# Mutations in a minibinder against MSS4

The target is the guanine nucleotide exchange factor MSS4.

Target sequence: MEPAEQPSELVSAEGRNRKAVLCQRCGSRVLQPGTALFSRRQLFLPSMRKKPALSDGSNPDGDLLQEHWLVEDMFIFENVGFTKDVGNIKFLVCADCEIGPIGWHCLDDKNSFYVALERVSHE

Starting binder sequence: QELDYLPNTLDELLDFLLKNGLISEEEIEEIKAILEEKGTYRGRKRMEDGTIYEFKIFVLKDFDIPEFKDGEYVFVIIPKKRHPEEDN

Here is the predicted structure of the unmutated complex.
Amino acid sequence: MEPAEQPSELVSAEGRNRKAVLCQRCGSRVLQPGTALFSRRQLFLPSMRKKPALSDGSNPDGDLLQEHWLVEDMFIFENVGFTKDVGNIKFLVCADCEIGPIGWHCLDDKNSFYVALERVSHE
Amino acid sequence: QELDYLPNTLDELLDFLLKNGLISEEEIEEIKAILEEKGTYRGRKRMEDGTIYEFKIFVLKDFDIPEFKDGEYVFVIIPKKRHPEEDN
């Protein structure tokens, strides 16, 4: 089932984003088409602020997300902000409406920035 | 050098912006005051080659994530690079 886990509408034959990547809340552009690589990697992202904690414990602190847009140069981003360090990582947020986290960056791997597909829109 | 691309504190960010010619020393106190009052600052700088950098500094005050409970959180904007033909 490996091909079913890669969204072909969103990922080009070269493994890049076919569509612009946008903030889900305000529509601000995060990435232009063709600028990021699809990456399957399990990364933990804290819950977005707008989701209340569920009494059934289904979302206590965040989500393990599997599909990301990998960006290798921070100047490729548009309208992305970075948090202060949290241990050895920084989280990414929308710079326009300031919601997040939408992404993840490890300080030990300075040229790898991940934006979670589930936390953004594509147009 | 330690502030090459992703500062951790507001002071480190302001130093990064200063060293890259995106702000001046005279602007530092104004930026800090605007951030304290409004929680955000927007800047724009035209470089000598005509490239325009736009940047935003903001403080995420209502972000309730356990790892951020120790104080005010500072967000660093990557400067947005634009060419002059895109100003319309």

Nothing was tested at the bench: all structures and effects on binding are computed predictions.

## Trial 1: leucine 6 to lysine, phenylalanine 58 to tyrosine, phenylalanine 68 to isoleucine

The binder's loop residue Leu6 rested against target Met74, Phe82, Lys90 and Phe113. Binder Phe58, in the second strand, met target Ala95 and Glu98, and Phe68, in a loop, met target Thr83 and Val86. The variant was disfavored by the calculation.

Tyr58 hydrogen-bonded to the Ala95 backbone and Ile68 kept its partners, but Lys6 touched only target Lys90 and Leu107. Putting a charge into a largely hydrophobic patch was a plausible, though not isolated, cause.

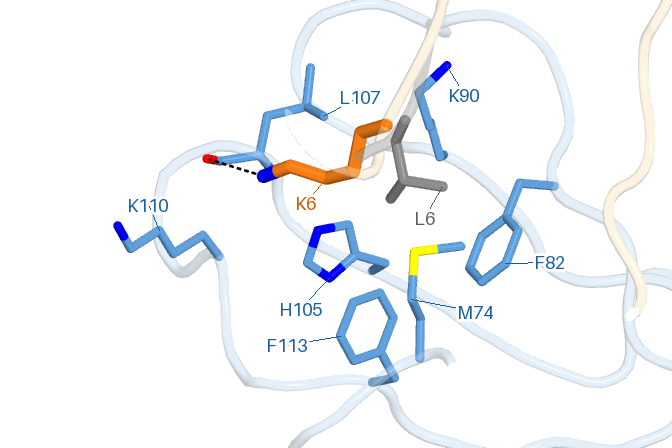
Leucine 6 to lysine near target Met74, Phe82, Lys90 and Phe113, with the old side chain gray, the new one orange and target residues blue. Throughout, dashed lines are the polar contacts of just the one model drawn; the text goes by what most predictions agree on, which may be fewer bonds.

## Trial 2: phenylalanine 58 to leucine, lysine 80 to glutamate

Binder Phe58 lay on target Ala95 and Glu98, while Lys80, in the third strand, grazed target Glu78 and Asn79. Predicted binding was weaker.

Leu58 retained only Glu98, and Glu80 had no lasting contact. Binder Lys56 switched its salt bridge from Glu98 to target Asp96, and binder Phe63 left target Gly100 and Pro101. The smaller side chain may have loosened this region, or the new acid may have been repelled by Glu78.

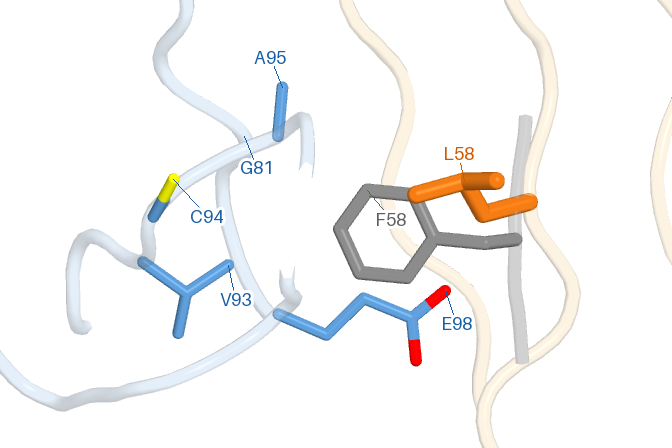
Phenylalanine 58 to leucine, with target Val93, Ala95 and Glu98.

## Trial 3: tyrosine 5 to asparagine, glycine 43 to lysine, isoleucine 78 to alanine

Binder Tyr5 brushed target Met74, Leu107 and Lys110, and Gly43, in the first strand, had no regular partner. Ile78, in the third strand, sat against target Met74 and Phe82. The calculation showed no clear preference, so the working design stayed unchanged.

Asn5 only skimmed Lys110, and neither Lys43 nor Ala78 engaged the target. The hydrophobic contacts of Ile78 appeared dispensable, unless the other mutations compensated.

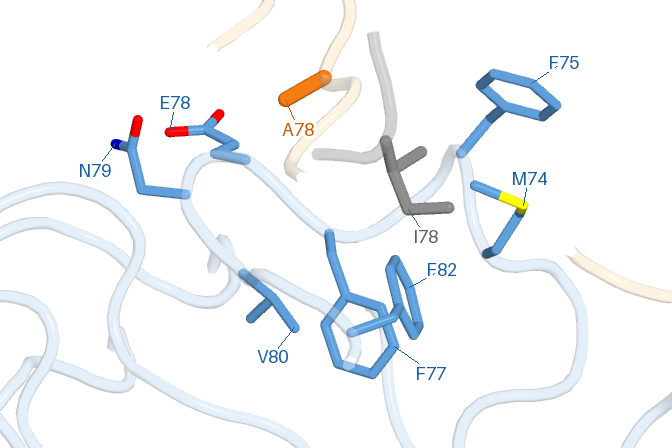
Isoleucine 78 to alanine, with target Met74, Asn79 and Phe82.

## Trial 4: asparagine 8 to glutamate, phenylalanine 68 to arginine, phenylalanine 75 to leucine

Binder Asn8 hydrogen-bonded to the backbone of target Asp85, and Phe68 touched target Thr83 and Val86. The binder's Phe75, in the third strand, covered target Phe82, Thr83 and Val93. This combination was predicted to bind worse.

It could not be placed reliably on the target, leaving no contacts to interpret. An acid beside Asp85 and the loss of aromatic surface were both possible causes.

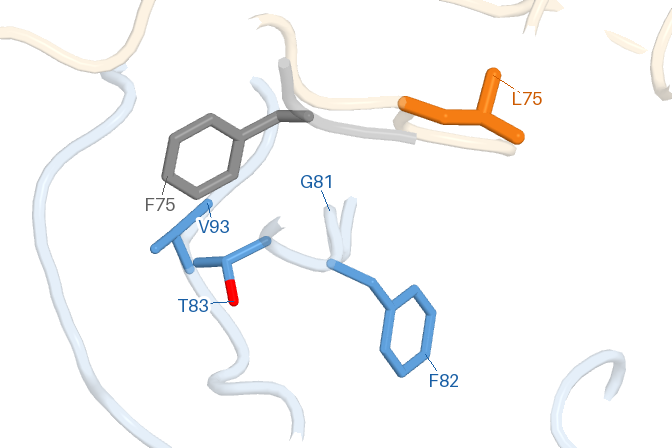
Phenylalanine 75 to leucine, with the variant laid onto the earlier design's pose beside target Phe82, Thr83 and Val93.

## Trial 5: leucine 6 to aspartate, phenylalanine 68 to tryptophan, tyrosine 73 to aspartate

Binder Leu6 occupied the patch around target Phe82 and Phe113, Phe68 met target Thr83 and Val86, and the loop residue Tyr73 leaned on target Lys84. The calculation disfavored the mutations.

The binding mode was again uncertain. Aspartate is costly to bury and may have suited Leu6's site poorly, but the other mutations could also have contributed.

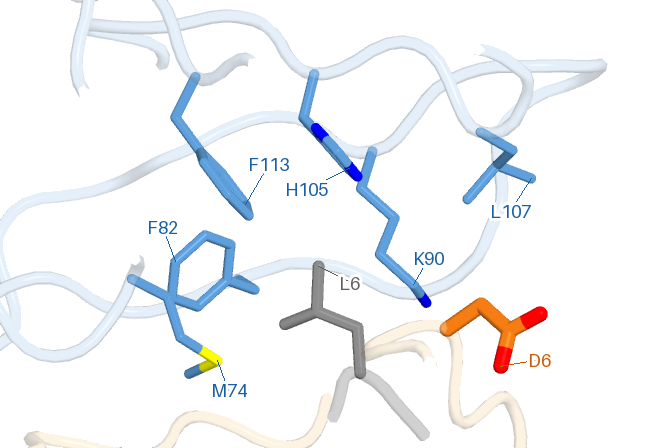
Leucine 6 to aspartate, with target Met74, Phe82, Lys90 and Phe113.

## Trial 6: isoleucine 65 to leucine

In a binder loop, Ile65 touched target Pro46. Predicted binding was essentially unchanged, and the mutation was not kept.

Leu65 also reached target Val86 and Phe91, and binder Val76 picked up target Gly81. Either isomer seemed adequate for this nonpolar surface, since the added contacts brought no evident benefit.

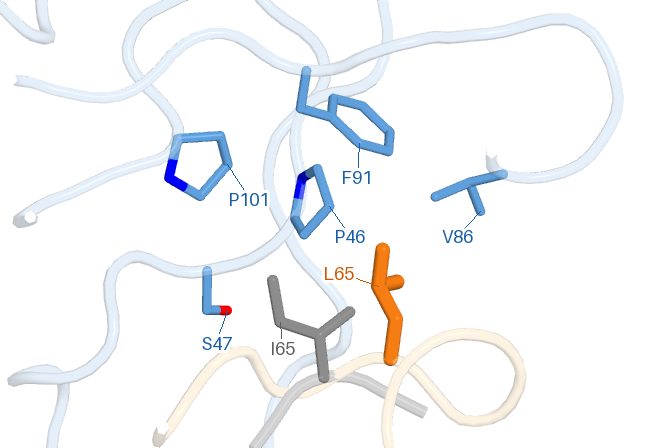
Isoleucine 65 to leucine, with target Pro46, Val86 and Phe91.

## Trial 7: asparagine 8 to glutamine, glutamate 67 to arginine, isoleucine 77 to leucine

Binder Asn8 bonded to the target's Asp85 backbone, the loop residue Glu67 lay against target Val86, and Ile77, in the third strand, met target Ala95. The result was weaker predicted binding.

No dependable arrangement of the complex emerged. As in trial 4, a longer side chain at position 8 may have spoiled the hydrogen bond, though neither trial tested this alone.

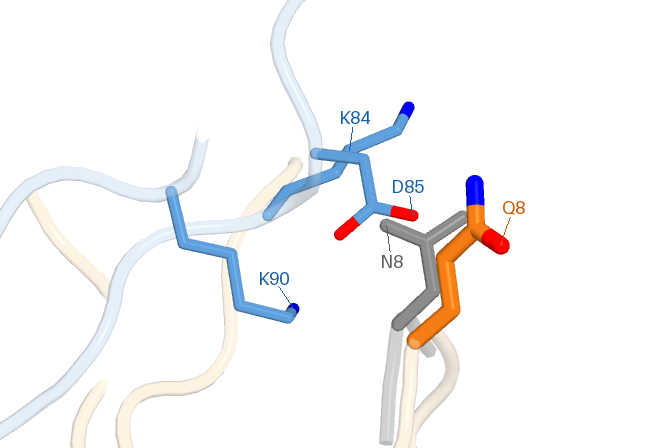
Asparagine 8 to glutamine, with target Lys84, Asp85 and Lys90.

## Trial 8: aspartate 64 to tyrosine, isoleucine 65 to tyrosine, glutamate 67 to tryptophan

Along one binder loop, Asp64 grazed target Arg49, Ile65 met target Pro46, and Glu67 met target Val86. The variant was predicted to bind about as well as the working design and was set aside.

Tyr64 found target Pro52 and Tyr65 disengaged, while Trp67 spread over Pro46, Val86 and target Phe91. Tryptophan may simply have taken over the nonpolar role of Ile65.

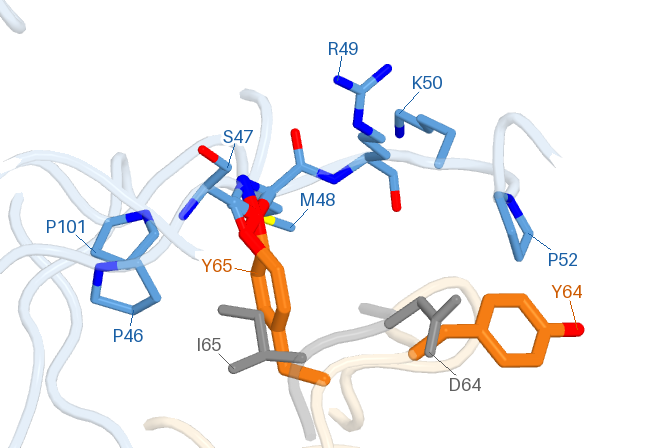
Aspartate 64 to tyrosine and isoleucine 65 to tyrosine, with target Pro46, Arg49 and Pro52.

## Trial 9: valine 76 to alanine, lysine 80 to arginine

In the binder's third strand, Val76 formed a backbone-to-backbone hydrogen bond with target Phe82, and Lys80 brushed target Glu78 and Asn79. The pair was favored by the calculation and entered the working design.

Ala76 only skimmed target Val80, Gly81 and Ala95, and Arg80 grazed Asn79. The backbone bond to Phe82 now came from binder Phe75, suggesting that the strand had slipped by one residue. That new register may have fitted better, but neither mutation could be credited alone.

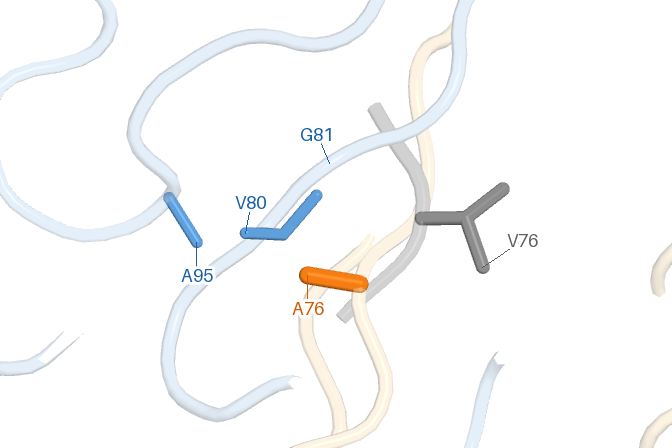
Valine 76 to alanine, with the old binder laid onto the new pose beside target Val80, Gly81 and Ala95.

## Trial 10: phenylalanine 16 to glutamine, aspartate 64 to valine, phenylalanine 75 to leucine

Binder Phe16, in the first helix, touched target Met74, and Asp64 brushed target Ser47 and Lys50. Binder Phe75 lay on Met74 and target Phe82 while making its backbone bond. The variant was predicted to bind worse.

Gln16 lost contact and Val64 met target Arg49. Leu75 touched Phe82 and target Thr83 but lacked the backbone bond. Removing both rings from Met74 probably weakened the hydrophobic contact beside the paired strands.

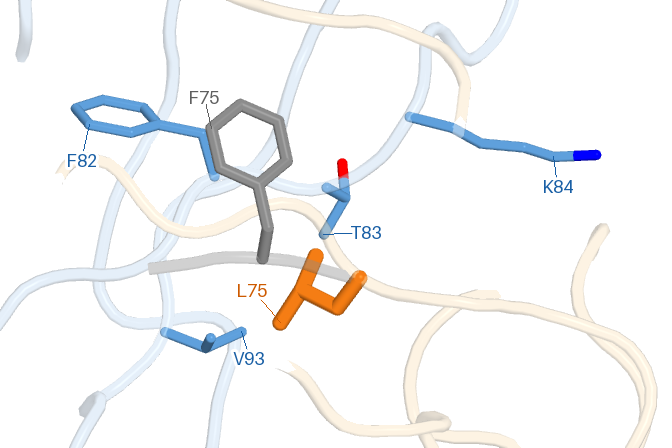
Phenylalanine 75 to leucine, with the old binder laid onto the new pose beside target Phe82, Thr83 and Val93.

## Trial 11: glutamate 2 to proline, aspartate 62 to asparagine

Neither of these binder loop residues had a persistent target partner. The calculation rated the variant about level with the working design, and it was not adopted.

Pro2 remained free. Asn62 hydrogen-bonded to the backbone of target Cys97 and touched target Glu98 and Ile99, while binder Phe16 left target Met74. The gains and the loss may have offset each other.

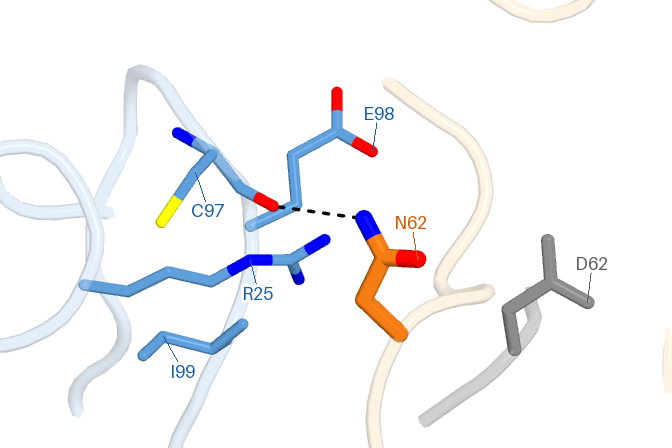
Aspartate 62 to asparagine, with the old binder laid onto the new pose beside target Cys97, Glu98 and Ile99.

## Trial 12: lysine 56 to valine

From the binder's second strand, Lys56 hydrogen-bonded to the backbone of target Ala95 and formed a salt bridge with target Glu98. Predicted binding weakened with this single mutation.

Val56 merely grazed Ala95. Binder Pro79 gained target Phe75, and binder Phe16 lost target Met74. Short and uncharged, valine could replace neither of lysine's polar interactions, which likely explained the result.

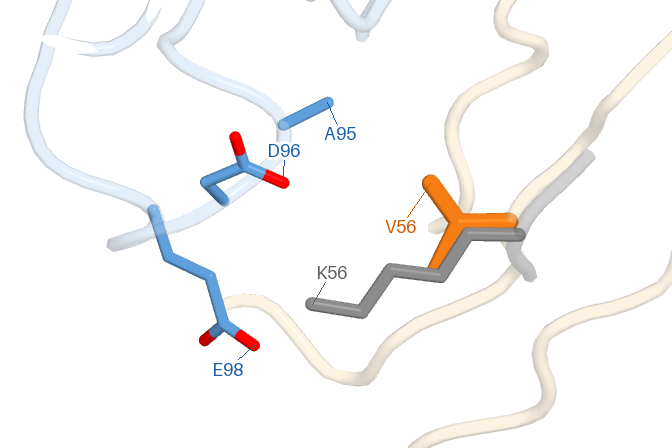
Lysine 56 to valine, with target Ala95, Asp96 and Glu98.

## Trial 13: arginine 42 to glutamine, phenylalanine 75 to asparagine, isoleucine 78 to leucine

Binder Arg42, in the first strand, had no regular target contact. Binder Phe75 held target Met74 and Phe82, and Ile78 now touched target Asn79. The calculation disfavored this set.

Gln42 stayed unengaged. Asn75 only brushed target Gly81, Phe82 and Thr83, without the backbone bond, while Leu78 reached Met74 and Phe82. Leucine apparently could not make up for the missing ring, consistent with the leucine variants at position 75.

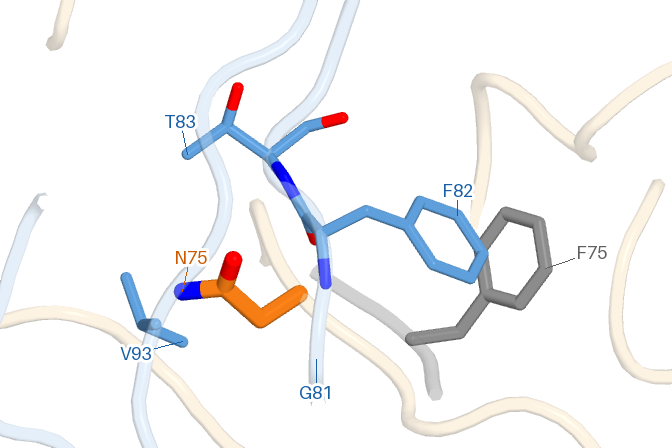
Phenylalanine 75 to asparagine, with the old binder laid onto the new pose beside target Gly81, Phe82 and Thr83.

## Trial 14: aspartate 62 to asparagine, valine 74 to threonine, isoleucine 78 to serine

Binder Asp62 had no fixed partner. In the third strand, Val74 lay along target Gly81, Phe82 and Thr83, and Ile78 met target Asn79. Predicted binding was stronger, and all three mutations joined the working design.

Asn62 grazed target Met48, Thr74 kept valine's partners, and Ser78 hydrogen-bonded to the Asn79 backbone. Binder Phe58 also gained target Val93. A small hydroxyl side chain plausibly suited the polar loop around Asn79, though its contribution was not isolated.

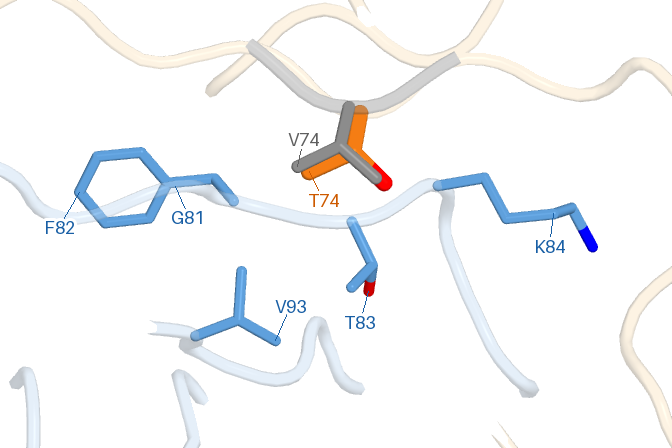
Valine 74 to threonine, with target Gly81, Phe82 and Thr83.

## Trial 15: leucine 6 to glutamate, phenylalanine 63 to tyrosine, isoleucine 77 to valine

Binder Leu6 still touched target Met74, Phe82, Lys90 and Phe113. The loop residue Phe63 nestled among target Thr83, Phe91, Val93, Gly100 and Pro101, and Ile77 met the target's Phe75. The variant was predicted to bind far worse.

Glu6 only skimmed target Lys90, Leu107 and Lys110, Tyr63 lost Phe91, and Val77 kept its partner. Binder Lys56 also lost its salt bridge to target Glu98. A charge at position 6 was again a suspect, as was a hydroxyl in Phe63's largely nonpolar site.

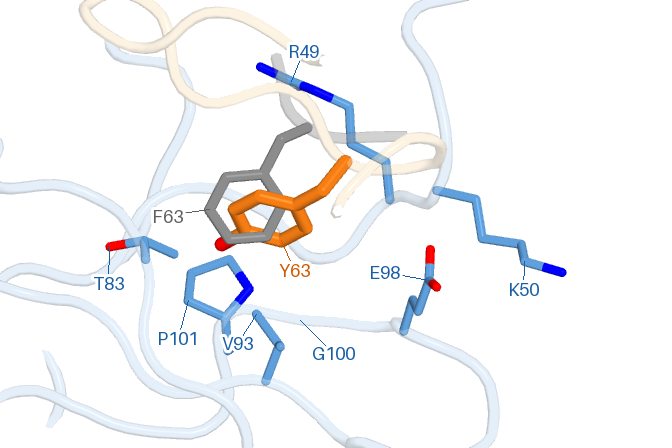
Phenylalanine 63 to tyrosine, with target Thr83, Val93, Gly100 and Pro101.

## Trial 16: isoleucine 65 to leucine, isoleucine 77 to leucine

Binder Ile65 rested on target Pro46 and Phe91, and Ile77 on target Phe75. These conservative mutations gave weaker predicted binding.

Leu65 kept both partners, but Leu77 only brushed target Val80, and binder Leu6 lost target Phe82. Since Leu65 had been neutral in the earlier pose, position 77 was the likelier cause; isoleucine's branching close to the backbone generally suits strands better.

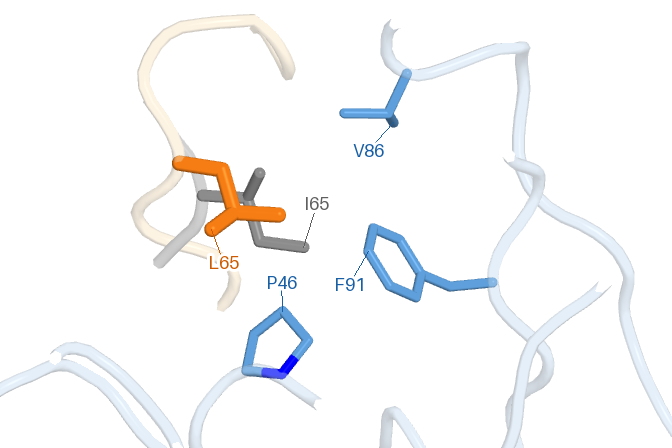
Isoleucine 65 to leucine, with target Pro46, Val86 and Phe91.

## Trial 17: tyrosine 5 to glutamate

Near the binder's amino terminus, Tyr5 by now had no sustained target contact. The calculation favored the mutation, and it was kept.

Glu5 likewise had no partner, and binder Leu6 lost target Met74 and Phe82. The contacts did not explain the improvement.

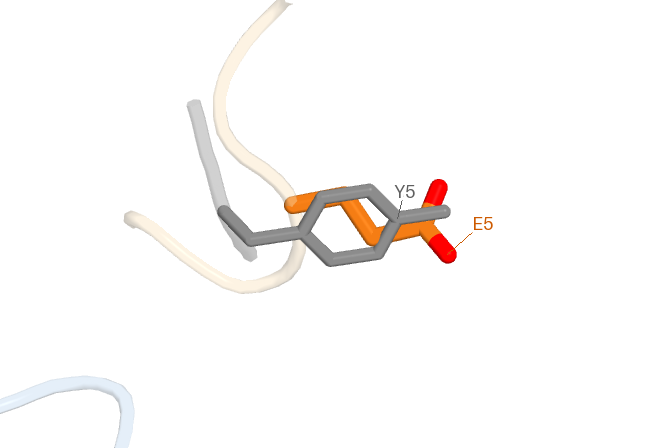
Tyrosine 5 to glutamate, with no target residue close enough to be drawn.

## The resulting design and the target's preferences

The best design overall combined the mutations of trials 9, 14 and 17. It was predicted to bind far better than the starting binder, with a confidently modelled interface.

Final binder sequence: QELDELPNTLDELLDFLLKNGLISEEEIEEIKAILEEKGTYRGRKRMEDGTIYEFKIFVLKNFDIPEFKDGEYTFAISPRKRHPEEDN

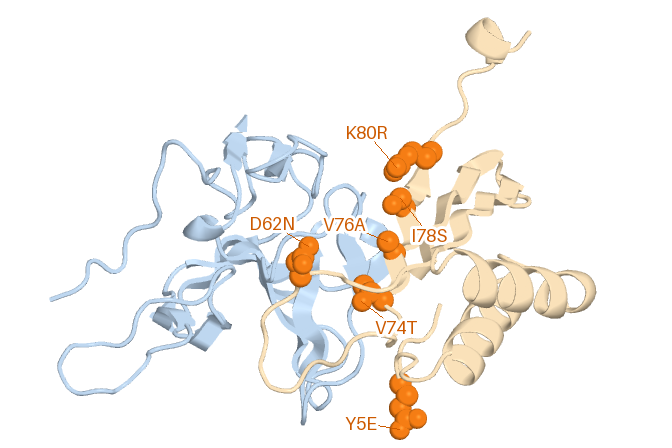
The whole final complex, with the target pale blue, the binder pale orange and side chains that differ from the start as orange spheres.

The predictions favored a binder strand paired with the target's at Phe82. Along that strand, they favored aromatic Phe75 against target Met74 and Phe82, Ile77 against target Phe75, and, as parts of combinations, Thr74, Ala76, Ser78 and Arg80. The last two hydrogen-bonded to target Asn79.

Nonpolar binder side chains flanked the strand: Leu3 and Leu6 at target Phe113, Phe16 at Met74, Phe58 at Ala95, Phe63 at Val93 and Pro101, Ile65 at Pro46 and Phe91, and Phe68 at Val86. The best-supported polar requirement was binder Lys56, reaching target Glu98 and the Ala95 backbone. Binder Asn8 bonded to target Asp85, while binder Asp4 and Glu72 formed salt bridges with target Lys110 and Lys84, respectively.

The predictions argued against valine at binder position 56 and, from combined mutations only, against charge at 6, longer side chains at 8, leucine at 77 and replacing the phenylalanines at 58, 63, 68 or 75. Added contacts alone did not reliably strengthen predicted binding.